Researcher: The target is a bacterial DUF35 domain-containing protein: MKNISFPEPTITPTSQPFWDKINQQQFYLPQCQDCKKWIFYPREHCPHCFGSELTWKQASGEGRLKTWSIVHRAGHPAWQEKVPYVVGIVELEEGPSLLTHLLIDNQQLRYQLPVTISYQQLDERYLPFFKKKGD

The starting minibinder has 64 residues: GNYYERFAKFFQGGHPWIPADDPEAIRNIARMLREHIERGDLDVDPDYRDYYLKELEEIEREFQ

Backbone model:
């Protein structure tokens, strides 16, 4: 019997819109309205052109795998039965990269593997994992 | 330290899926983060970029 909840993300005022959309199975990121570049880390000004108009826009959820690490011992008891699991960096079609969990068999992991977002429900919330495109 | 919490700060105030108690995974994740921040591939708070790079480098040394 599992009596331990999965850890929840620490949500701040700046990250609230991201997590609200994830719970609706939608992937939103800030986009600068001046230069149109996409941004992952929330901030007041665009790091590319210093514009101040950042708007949350729906992103594709599509990307390519850059690198990964296989985790054999969980950092939280709720994840212990999930080992081994894969964590990696995905470069999104929109440009930004992010660290995420990968639902990909170890033998299929390779540089530039096409991946797509997969919303996984753990307890009462969705989390943004990535899976091999086409799965 | 608590590596779960230390890695979570690189993403919008936390992400629960970052492992904390696997030395090999901690080293590899720290290396991945440092390399991508250095290359400009991974977006982080610019006010803390150098601090984060130093912390990640320290983690990598602890688990070499």
């Amino acid at each position: 019997m599992k009596n331990i909840s999965f850890p929840e993300p620490t949500i701040t005022p700046t990250s609230q819109p991201f997590w609200d959309k994830i719970n609706q199975q939608q992937f939103y990121l800030p986009q600068c309205q001046d230069c149109k570049k996409w941004i992952f880390y929330p901030r007041e000004h665009c790091p590319h052109c210093f514009g101040s108009e950042l708007t949350w826009k729906q992103a594709s959820g599509e990307g390519r795998l850059k690198t990964w690490s296989i985790v054999h011992r969980a950092g939280h008891p709720a994840w212990q039965e999930k080992v081994p699991y894969v964590v990696g960096i995905v470069e999104l079609e929109e440009g930004p990269s992010l660290l995420t969990h990968l639902l990909i068999d170890n033998q299929q992991l390779r540089y530039q593997l096409p991946v797509t977002i997969s919303y996984q429900q753990l307890d009462e919330r969705y989390l943004p994992f990535f899976k091999k495109k086409g799965d | 330290g608590n590596y779960y919490e230390r890695f979570a700060k690189f993403f919008q105030g936390g992400h629960p899926w970052i492992p904390a108690d696997d030395p090999e995974a901690i080293r590899n994740i720290a290396r991945m983060l440092r390399e991508h921040i250095e290359r400009g591939d991974l977006d982080v708070d610019p006010d803390y970029r150098d601090y984060y790079l130093k912390e990640l480098e320290e983690i990598e040394r602890e688990f070499q």

Where do they meet?

Modeller: A long binder loop lies across target Phe40, Leu99 and His101 and reaches Val71 and Arg73. The binder's second helix rests against target strand residues Thr67, Trp68, Val87 and Ile89, and the following loop meets target Lys66, Ser97 and Arg43. Every structure and effect I describe comes from a computer prediction, with nothing measured.

Researcher: Binder Asp21, in the long loop, hydrogen-bonds through its backbone to target Arg73. What does p.Asp21Phe do?

Modeller: It is predicted to destabilize the complex, so the starting design remains the incumbent, our best so far. No reliable pose emerges. An acid may suit the nearby arginine, but a backbone bond needs no particular side chain, so the cause is uncertain.

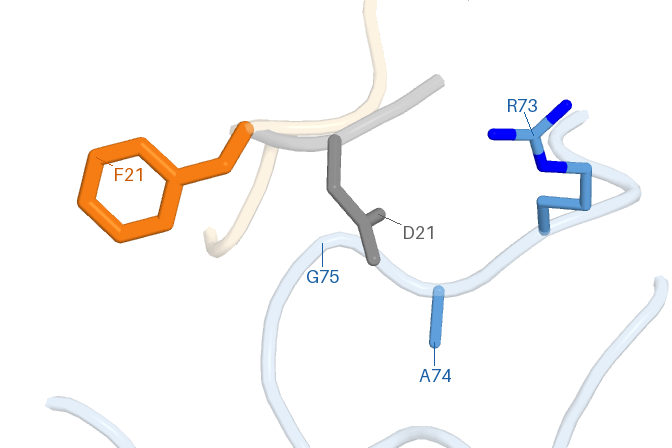
The p.Asp21Phe swap near target Arg73, Ala74 and Gly75, with the old side chain gray, the new one orange and target residues blue. These views use one predicted model apiece and draw its polar contacts as dashes; the description keeps to bonds found in a majority of the models.

Researcher: In the same loop, binder Ile18 grazes target Leu99. How about p.Ile18Leu?

Modeller: That is predicted to be neutral and is not kept. Leucine packs against target Val87, and this greasy patch probably accepts either isomer.

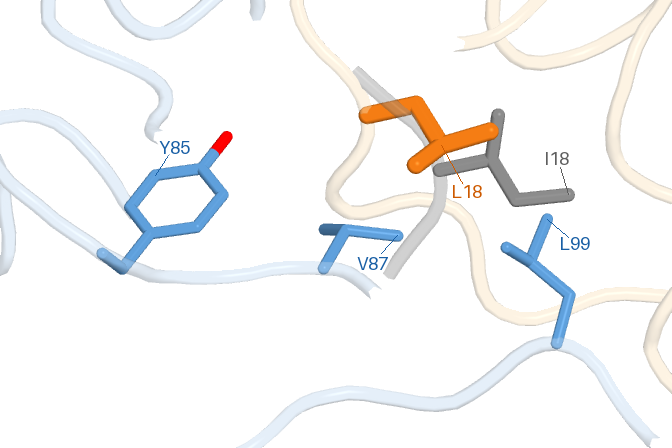
The p.Ile18Leu swap beside target Tyr85, Val87 and Leu99.

Researcher: And p.Ala20Val, where the binder's loop alanine only brushes target Gly75?

Modeller: A predicted gain, making this design the incumbent. Val20 packs on target Val71, while binder Pro19 moves from Val71 to target Gly75 and His76, and binder Ile18 gains target Val87. The larger, branched side chain probably covers Val71 and helps seat the loop.

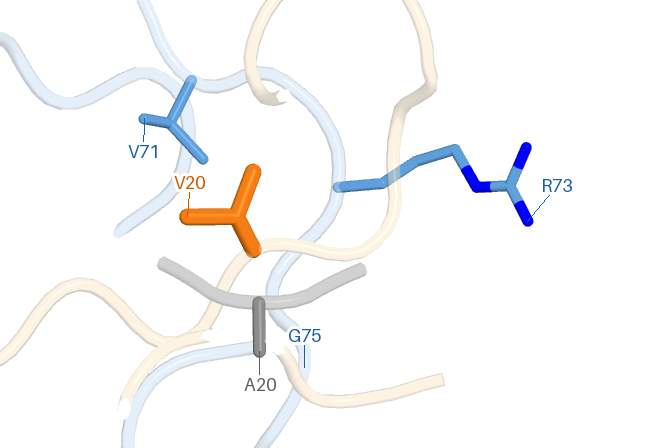
The p.Ala20Val swap with target Val71, Arg73 and Gly75.

Researcher: Take p.Phe11Asp with p.Val44Met. In the incumbent, these binder loop residues make only light contact, Phe11 with target Leu99 and Val44 with target Tyr41 and Arg43.

Modeller: The pair ranks lower and is dropped. Its pose is uncertain. A charge near hydrophobic Leu99 could be costly, though the methionine may also contribute.

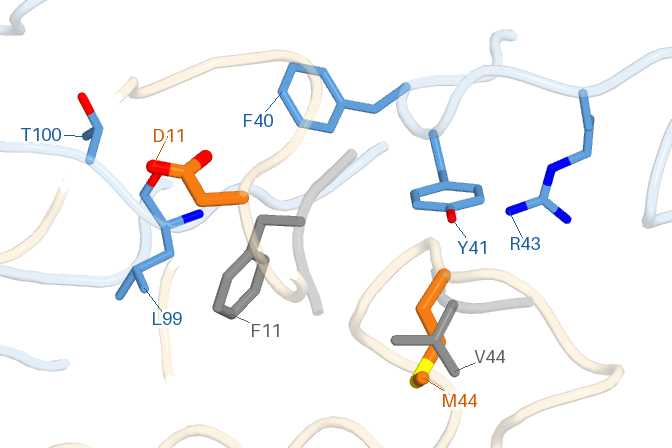
The p.Phe11Asp and p.Val44Met swaps near target Phe40, Tyr41, Arg43 and Leu99.

Researcher: What about p.Asp21Glu, p.Ala25Gly and p.Met32Arg? Binder Asp21 now has a salt bridge and a backbone bond with target Arg73. On the second helix, Ala25 packs on target Val71, and Met32 on target Thr67, Trp68 and Ser69.

Modeller: The predicted loss is large, and the incumbent stays. There is no dependable pose. Glycine can loosen a helix, arginine brings charge to a packed surface, and glutamate changes the salt bridge's reach, but these effects cannot be separated.

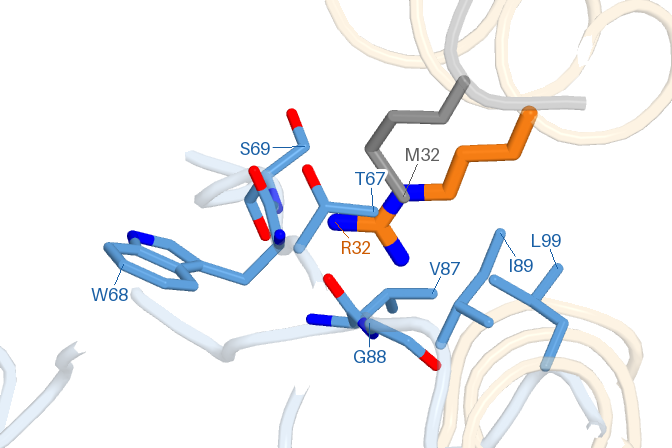
The p.Met32Arg swap near target Thr67, Trp68 and Ser69, overlaid on the earlier pose.

Researcher: On that helix, binder Ala25 sits against target Val71 and Ile29 skims target Ser69. How do p.Ala25Gln and p.Ile29Leu fare?

Modeller: They are predicted to be strongly deleterious, so neither is kept. The binder finds no convincing placement. Glutamine may be too long for the space beside Val71, or leucine's different branching may disturb the helix's fit.

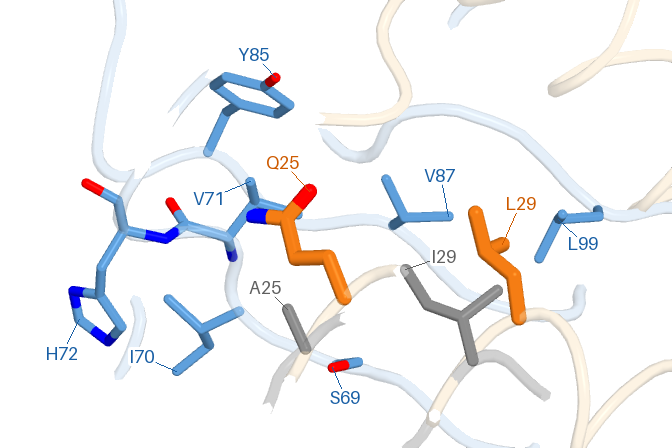
The p.Ala25Gln and p.Ile29Leu swaps near target Ser69, Val71 and Val87, overlaid on the earlier pose.

Researcher: Suppose p.Asp21Phe comes with p.Met32Gln, replacing the binder's salt bridge partner for target Arg73 and the methionine on target Thr67, Trp68 and Ser69.

Modeller: The design ranks about level with the incumbent, which stays. The pose shifts: Phe21 lies on target Gly75, while Gln32 packs on target Thr67 and Trp68 and hydrogen-bonds to the Trp68 backbone. That bond may offset the lost salt bridge. Phenylalanine's earlier cost seems to depend on context.

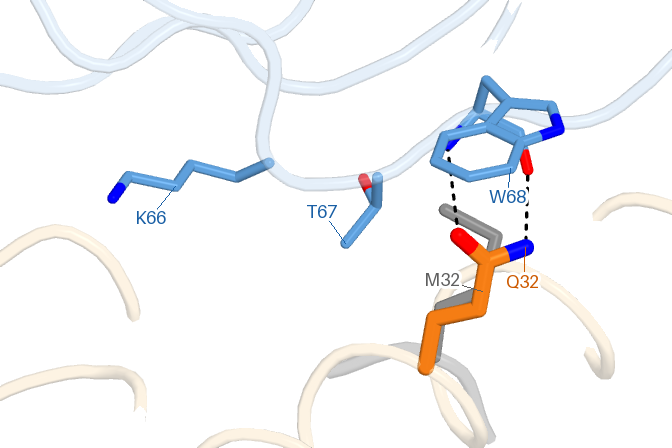
The p.Met32Gln swap by target Lys66, Thr67 and Trp68, with the old binder overlaid on the new pose.

Researcher: Binder His15, in the long loop, packs on target Trp19 and Leu127, and Ala25 on target Val71. What of p.His15Tyr plus p.Ala25Gly?

Modeller: Together they are predicted to diminish binding, and both are discarded. No trustworthy pose results. Tyrosine might crowd its neighbours, while glycine removes the methyl group that meets Val71.

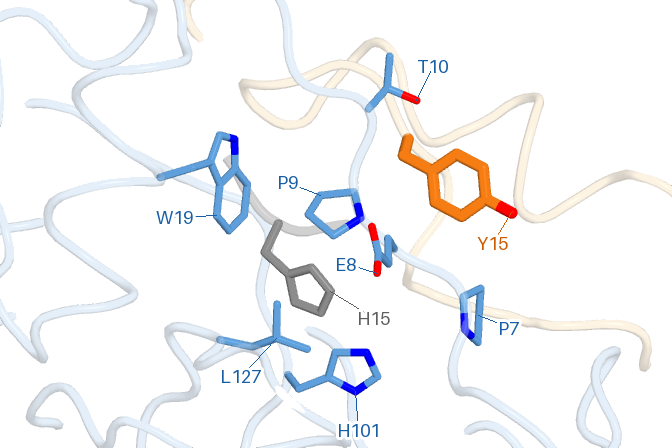
The p.His15Tyr swap near target Trp19, His101 and Leu127, overlaid on the earlier pose.

Researcher: Consider p.Asn28Arg and p.His36Met on the binder's second helix. Asn28 hardly meets target Ser69, while His36 rests on target Thr67 and Ile89.

Modeller: That combination ranks lower and is set aside. Without a settled pose, the contacts cannot say which swap is responsible.

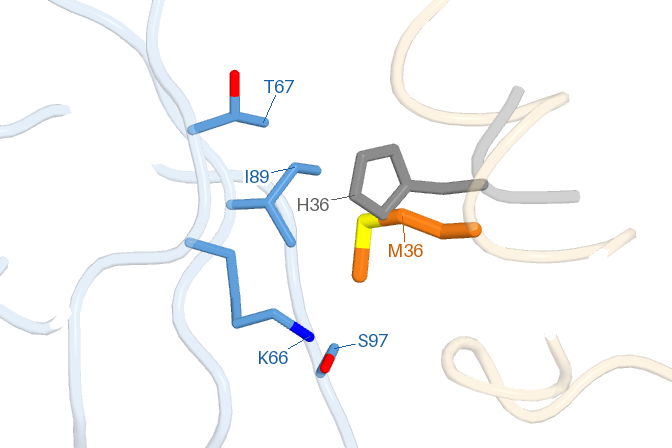
The p.His36Met swap near target Lys66, Thr67, Ile89 and Ser97.

Researcher: Binder loop residue Asp22 lies against target His72 and Arg73 and hydrogen-bonds to the Arg73 backbone. What happens with p.Asp22Arg?

Modeller: It is predicted to destabilize the complex severely and is not retained. The pose becomes unreliable. Arginine probably cannot replace the short carboxylate as a hydrogen-bond acceptor, and it puts positive charge beside Arg73.

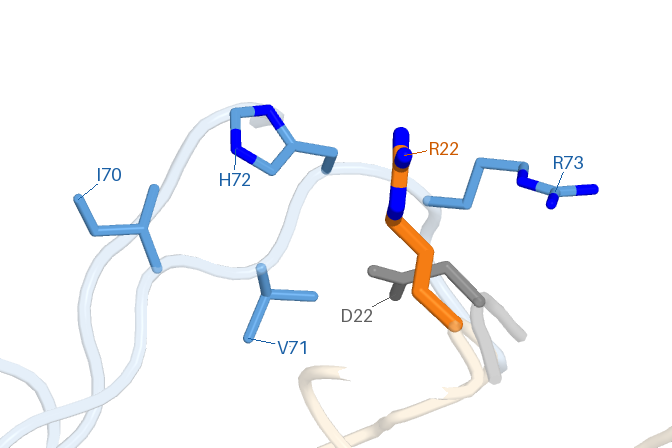
The p.Asp22Arg swap beside target Val71, His72 and Arg73.

Researcher: How about p.Ile18Val with p.Leu42Ala? In the binder's loops, Ile18 packs on target Val87 and Leu99, and Leu42 on target Ser97 and Leu98.

Modeller: A large predicted loss, leaving the incumbent in place. No clear pose forms. Both swaps shorten hydrophobic side chains, which plausibly leaves gaps against the target's strands, though their shares are unknown.

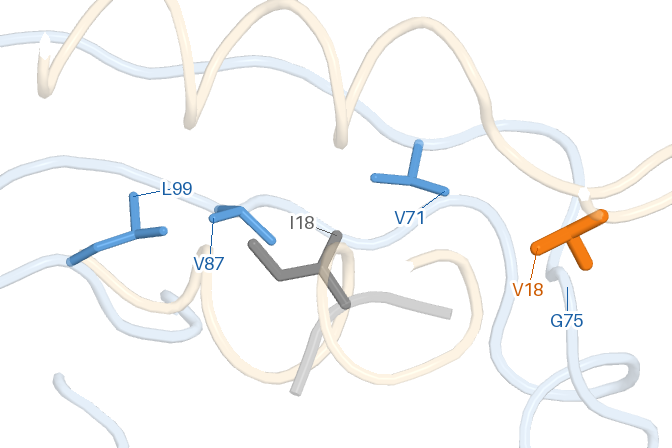
The p.Ile18Val swap near target Val87 and Leu99, overlaid on the earlier pose.

Researcher: And p.Val20Leu with p.Asp43Glu? Binder Val20 covers target Val71, while binder loop residue Asp43 packs on target Tyr41 and forms a salt bridge with target Arg43.

Modeller: This design is predicted to be deleterious and is dropped. Leu20 still meets Val71, but Glu43 makes only glancing contacts and no salt bridge, and binder Leu42 loses target Leu98. The longer acid may fit poorly, although leucine is not ruled out.

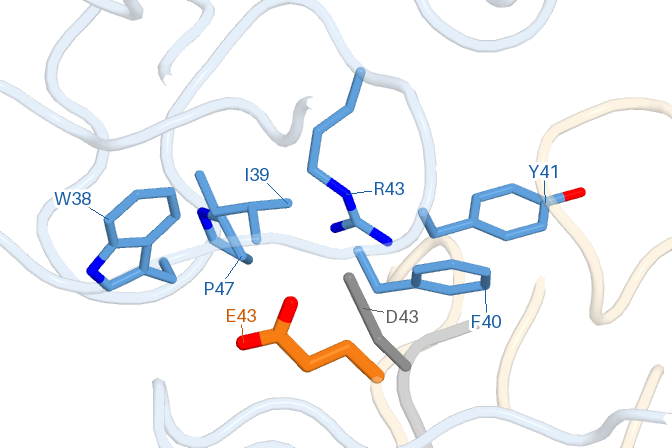
The p.Asp43Glu swap near target Phe40, Tyr41 and Arg43.

Researcher: What about p.Tyr4Pro, p.Gln12His and p.Leu42Ile? Binder Tyr4, in the first helix, grazes target His76. In the loops, Gln12 brushes target Thr12, Phe40, Tyr41 and Pro42, and Leu42 packs on target Ser97 and Leu98.

Modeller: They are predicted to boost binding, and all three enter the incumbent. Pro4 has no lasting target contact, His12 packs on target Pro42, and Ile42 keeps target Ser97. Binder Trp17 gains target Trp19, His101 and Leu127. The long loop may sit better, but no single swap can take the credit.

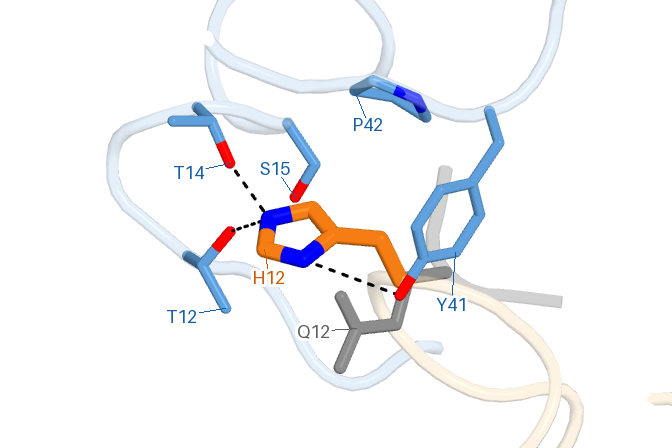
The p.Gln12His swap near target Thr12, Ser15, Tyr41 and Pro42.

Researcher: Binder Gly1 has no steady partner, and His36 packs on target Ile89. How does p.Gly1Met with p.His36Met compare?

Modeller: It ranks lower, so the incumbent holds. Met1 skims target Gly75 and Met36 keeps Ile89, but binder Ile29 and Leu33 lose target Leu99, and binder Asp41 loses its backbone bond with target Ser97. Both designs carrying Met36 fall back, suggesting that histidine seats the helix better, though the swap never appears alone.

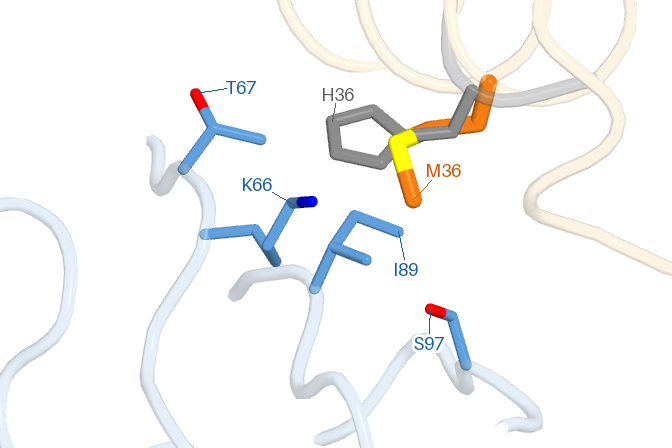
The p.His36Met swap beside target Lys66, Thr67, Ile89 and Ser97.

Researcher: Take p.Pro4Tyr and p.Trp17Pro. Binder Pro4 makes no steady contact. Binder Trp17, in the long loop, packs on target Pro9, Trp19, His101, Leu127, Pro128 and Phe129, and its backbone hydrogen-bonds to His101.

Modeller: The pair is predicted to stabilize the complex and becomes the incumbent. The restored Tyr4 packs on target Pro7. Pro17 keeps the His101 bond and lies against target Pro7, Glu8, Pro9 and Leu127, while binder Gly13 gains a backbone bond to target Trp19. Proline may stiffen the loop in a useful shape, and tyrosine may help too.

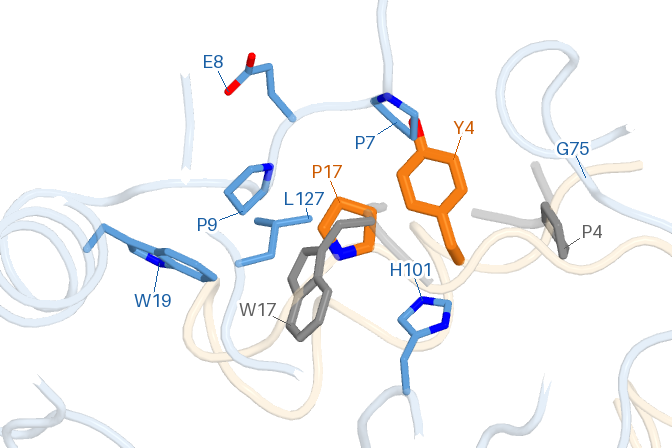
The p.Trp17Pro and p.Pro4Tyr swaps near target Pro7, Pro9, His101 and Leu127.

Researcher: What about p.Tyr4Val with p.Asp43Asn? Binder Tyr4 lies on target Pro7, and Asp43 now only brushes target Tyr41 and His48.

Modeller: They are predicted to diminish binding sharply and are discarded. The pose shifts, putting Val4 on target Leu99 and leaving Asn43 without a steady partner. Binder Gly13 also loses its bond to target Trp19. Losing either the aromatic ring or the negative charge could unsettle the arrangement.

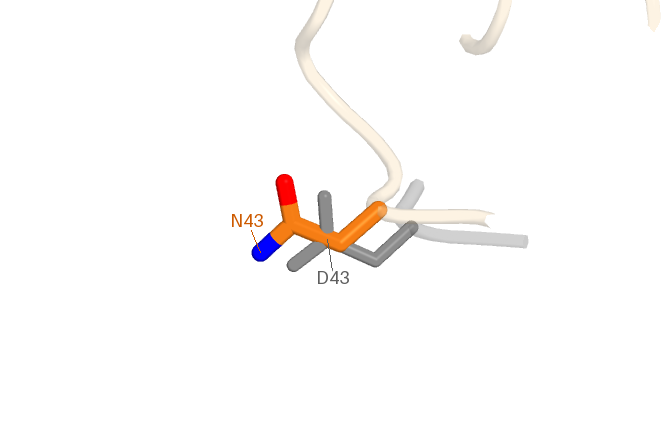
The p.Asp43Asn swap, with the old binder overlaid on the new pose and no target residue near enough to draw.

Researcher: Binder loop residue Pro46 makes faint contact with target Arg43. What does p.Pro46Tyr do?

Modeller: There is essentially no predicted change, and proline stays. Tyrosine meets Arg43 just as faintly, though binder Pro16 picks up target Thr100. The position probably lies too far out for a ring to help.

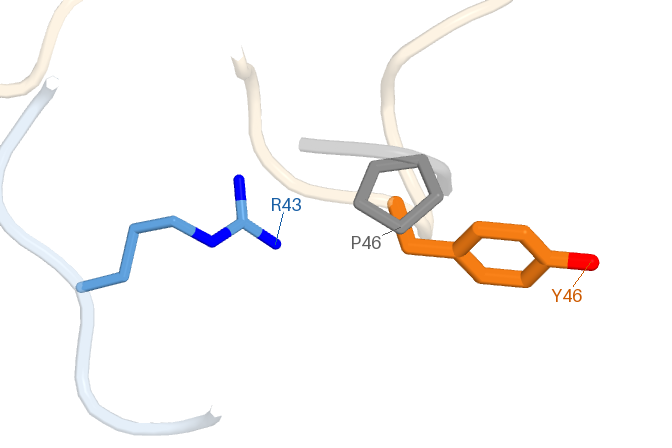
The p.Pro46Tyr swap near target Arg43.

Researcher: And p.Ala8Lys with p.Gly13Leu? Binder Ala8, in the first helix, has no steady partner, while loop residue Gly13 hydrogen-bonds through its backbone to target Trp19.

Modeller: That design is predicted to be beneficial and becomes the incumbent. Lys8 only grazes target Thr10, but Leu13 packs on target Ser15, Phe18, Phe40 and Pro42, and binder His12 gains a backbone bond to target Ser15. Filling that largely hydrophobic patch is the likelier explanation, though lysine's part is not isolated.

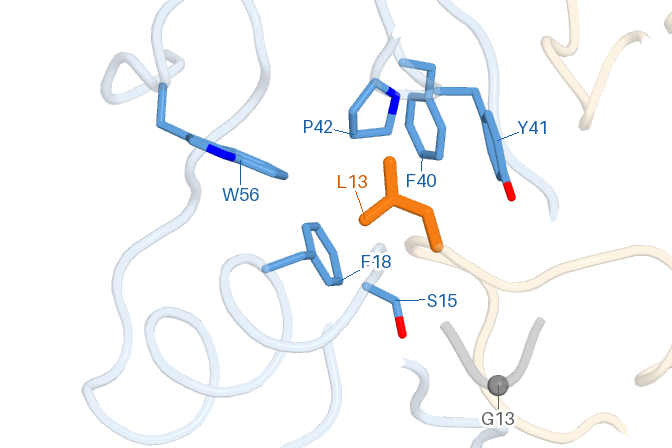
The p.Gly13Leu swap near target Ser15, Phe18, Phe40 and Pro42, with the old binder overlaid on the new pose.

Researcher: Which design is best overall?

Modeller: This incumbent, which ranks far higher than the start and has a confidently predicted interface. It carries p.Ala8Lys, p.Gln12His, p.Gly13Leu, p.Trp17Pro, p.Ala20Val and p.Leu42Ile: GNYYERFKKFFHLGHPPIPVDDPEAIRNIARMLREHIERGDIDVDPDYRDYYLKELEEIEREFQ

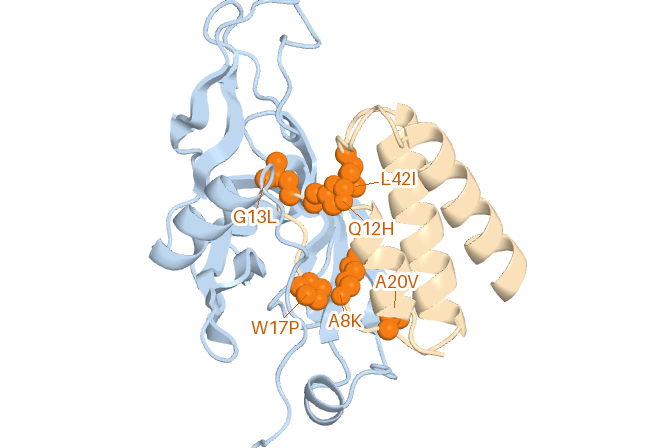
The final complex, with the target pale blue, the binder pale orange and side chains that differ from the start as orange spheres.

Researcher: What does this target want from a binder?

Modeller: The predictions favor a long loop with well-fitted nonpolar side chains: binder Leu13 against target Phe18 and Phe40, Pro17 by target Pro9 with a backbone bond to target His101, Ile18 on target Val87 and Leu99, and Val20 on target Val71. Of the improving swaps, only p.Ala20Val is seen alone. Aromatic binder Tyr4 adds contact with target Pro7.

Along the target's strands, they favor small Ala25 on the binder, with Ile29, Met32, His36 and Ile42 supplying packing. Short acids suit the basic edges: binder Asp21 and Asp22 at target Arg73, Asp41 at target Lys66, and Asp43 at target Arg43.

The clearest thing to avoid is arginine at binder position 22. On weaker evidence from combined swaps, the predictions also disfavor shrinking binder residues 18 and 42, replacing Ala25 or Asp43, and placing methionine at position 36.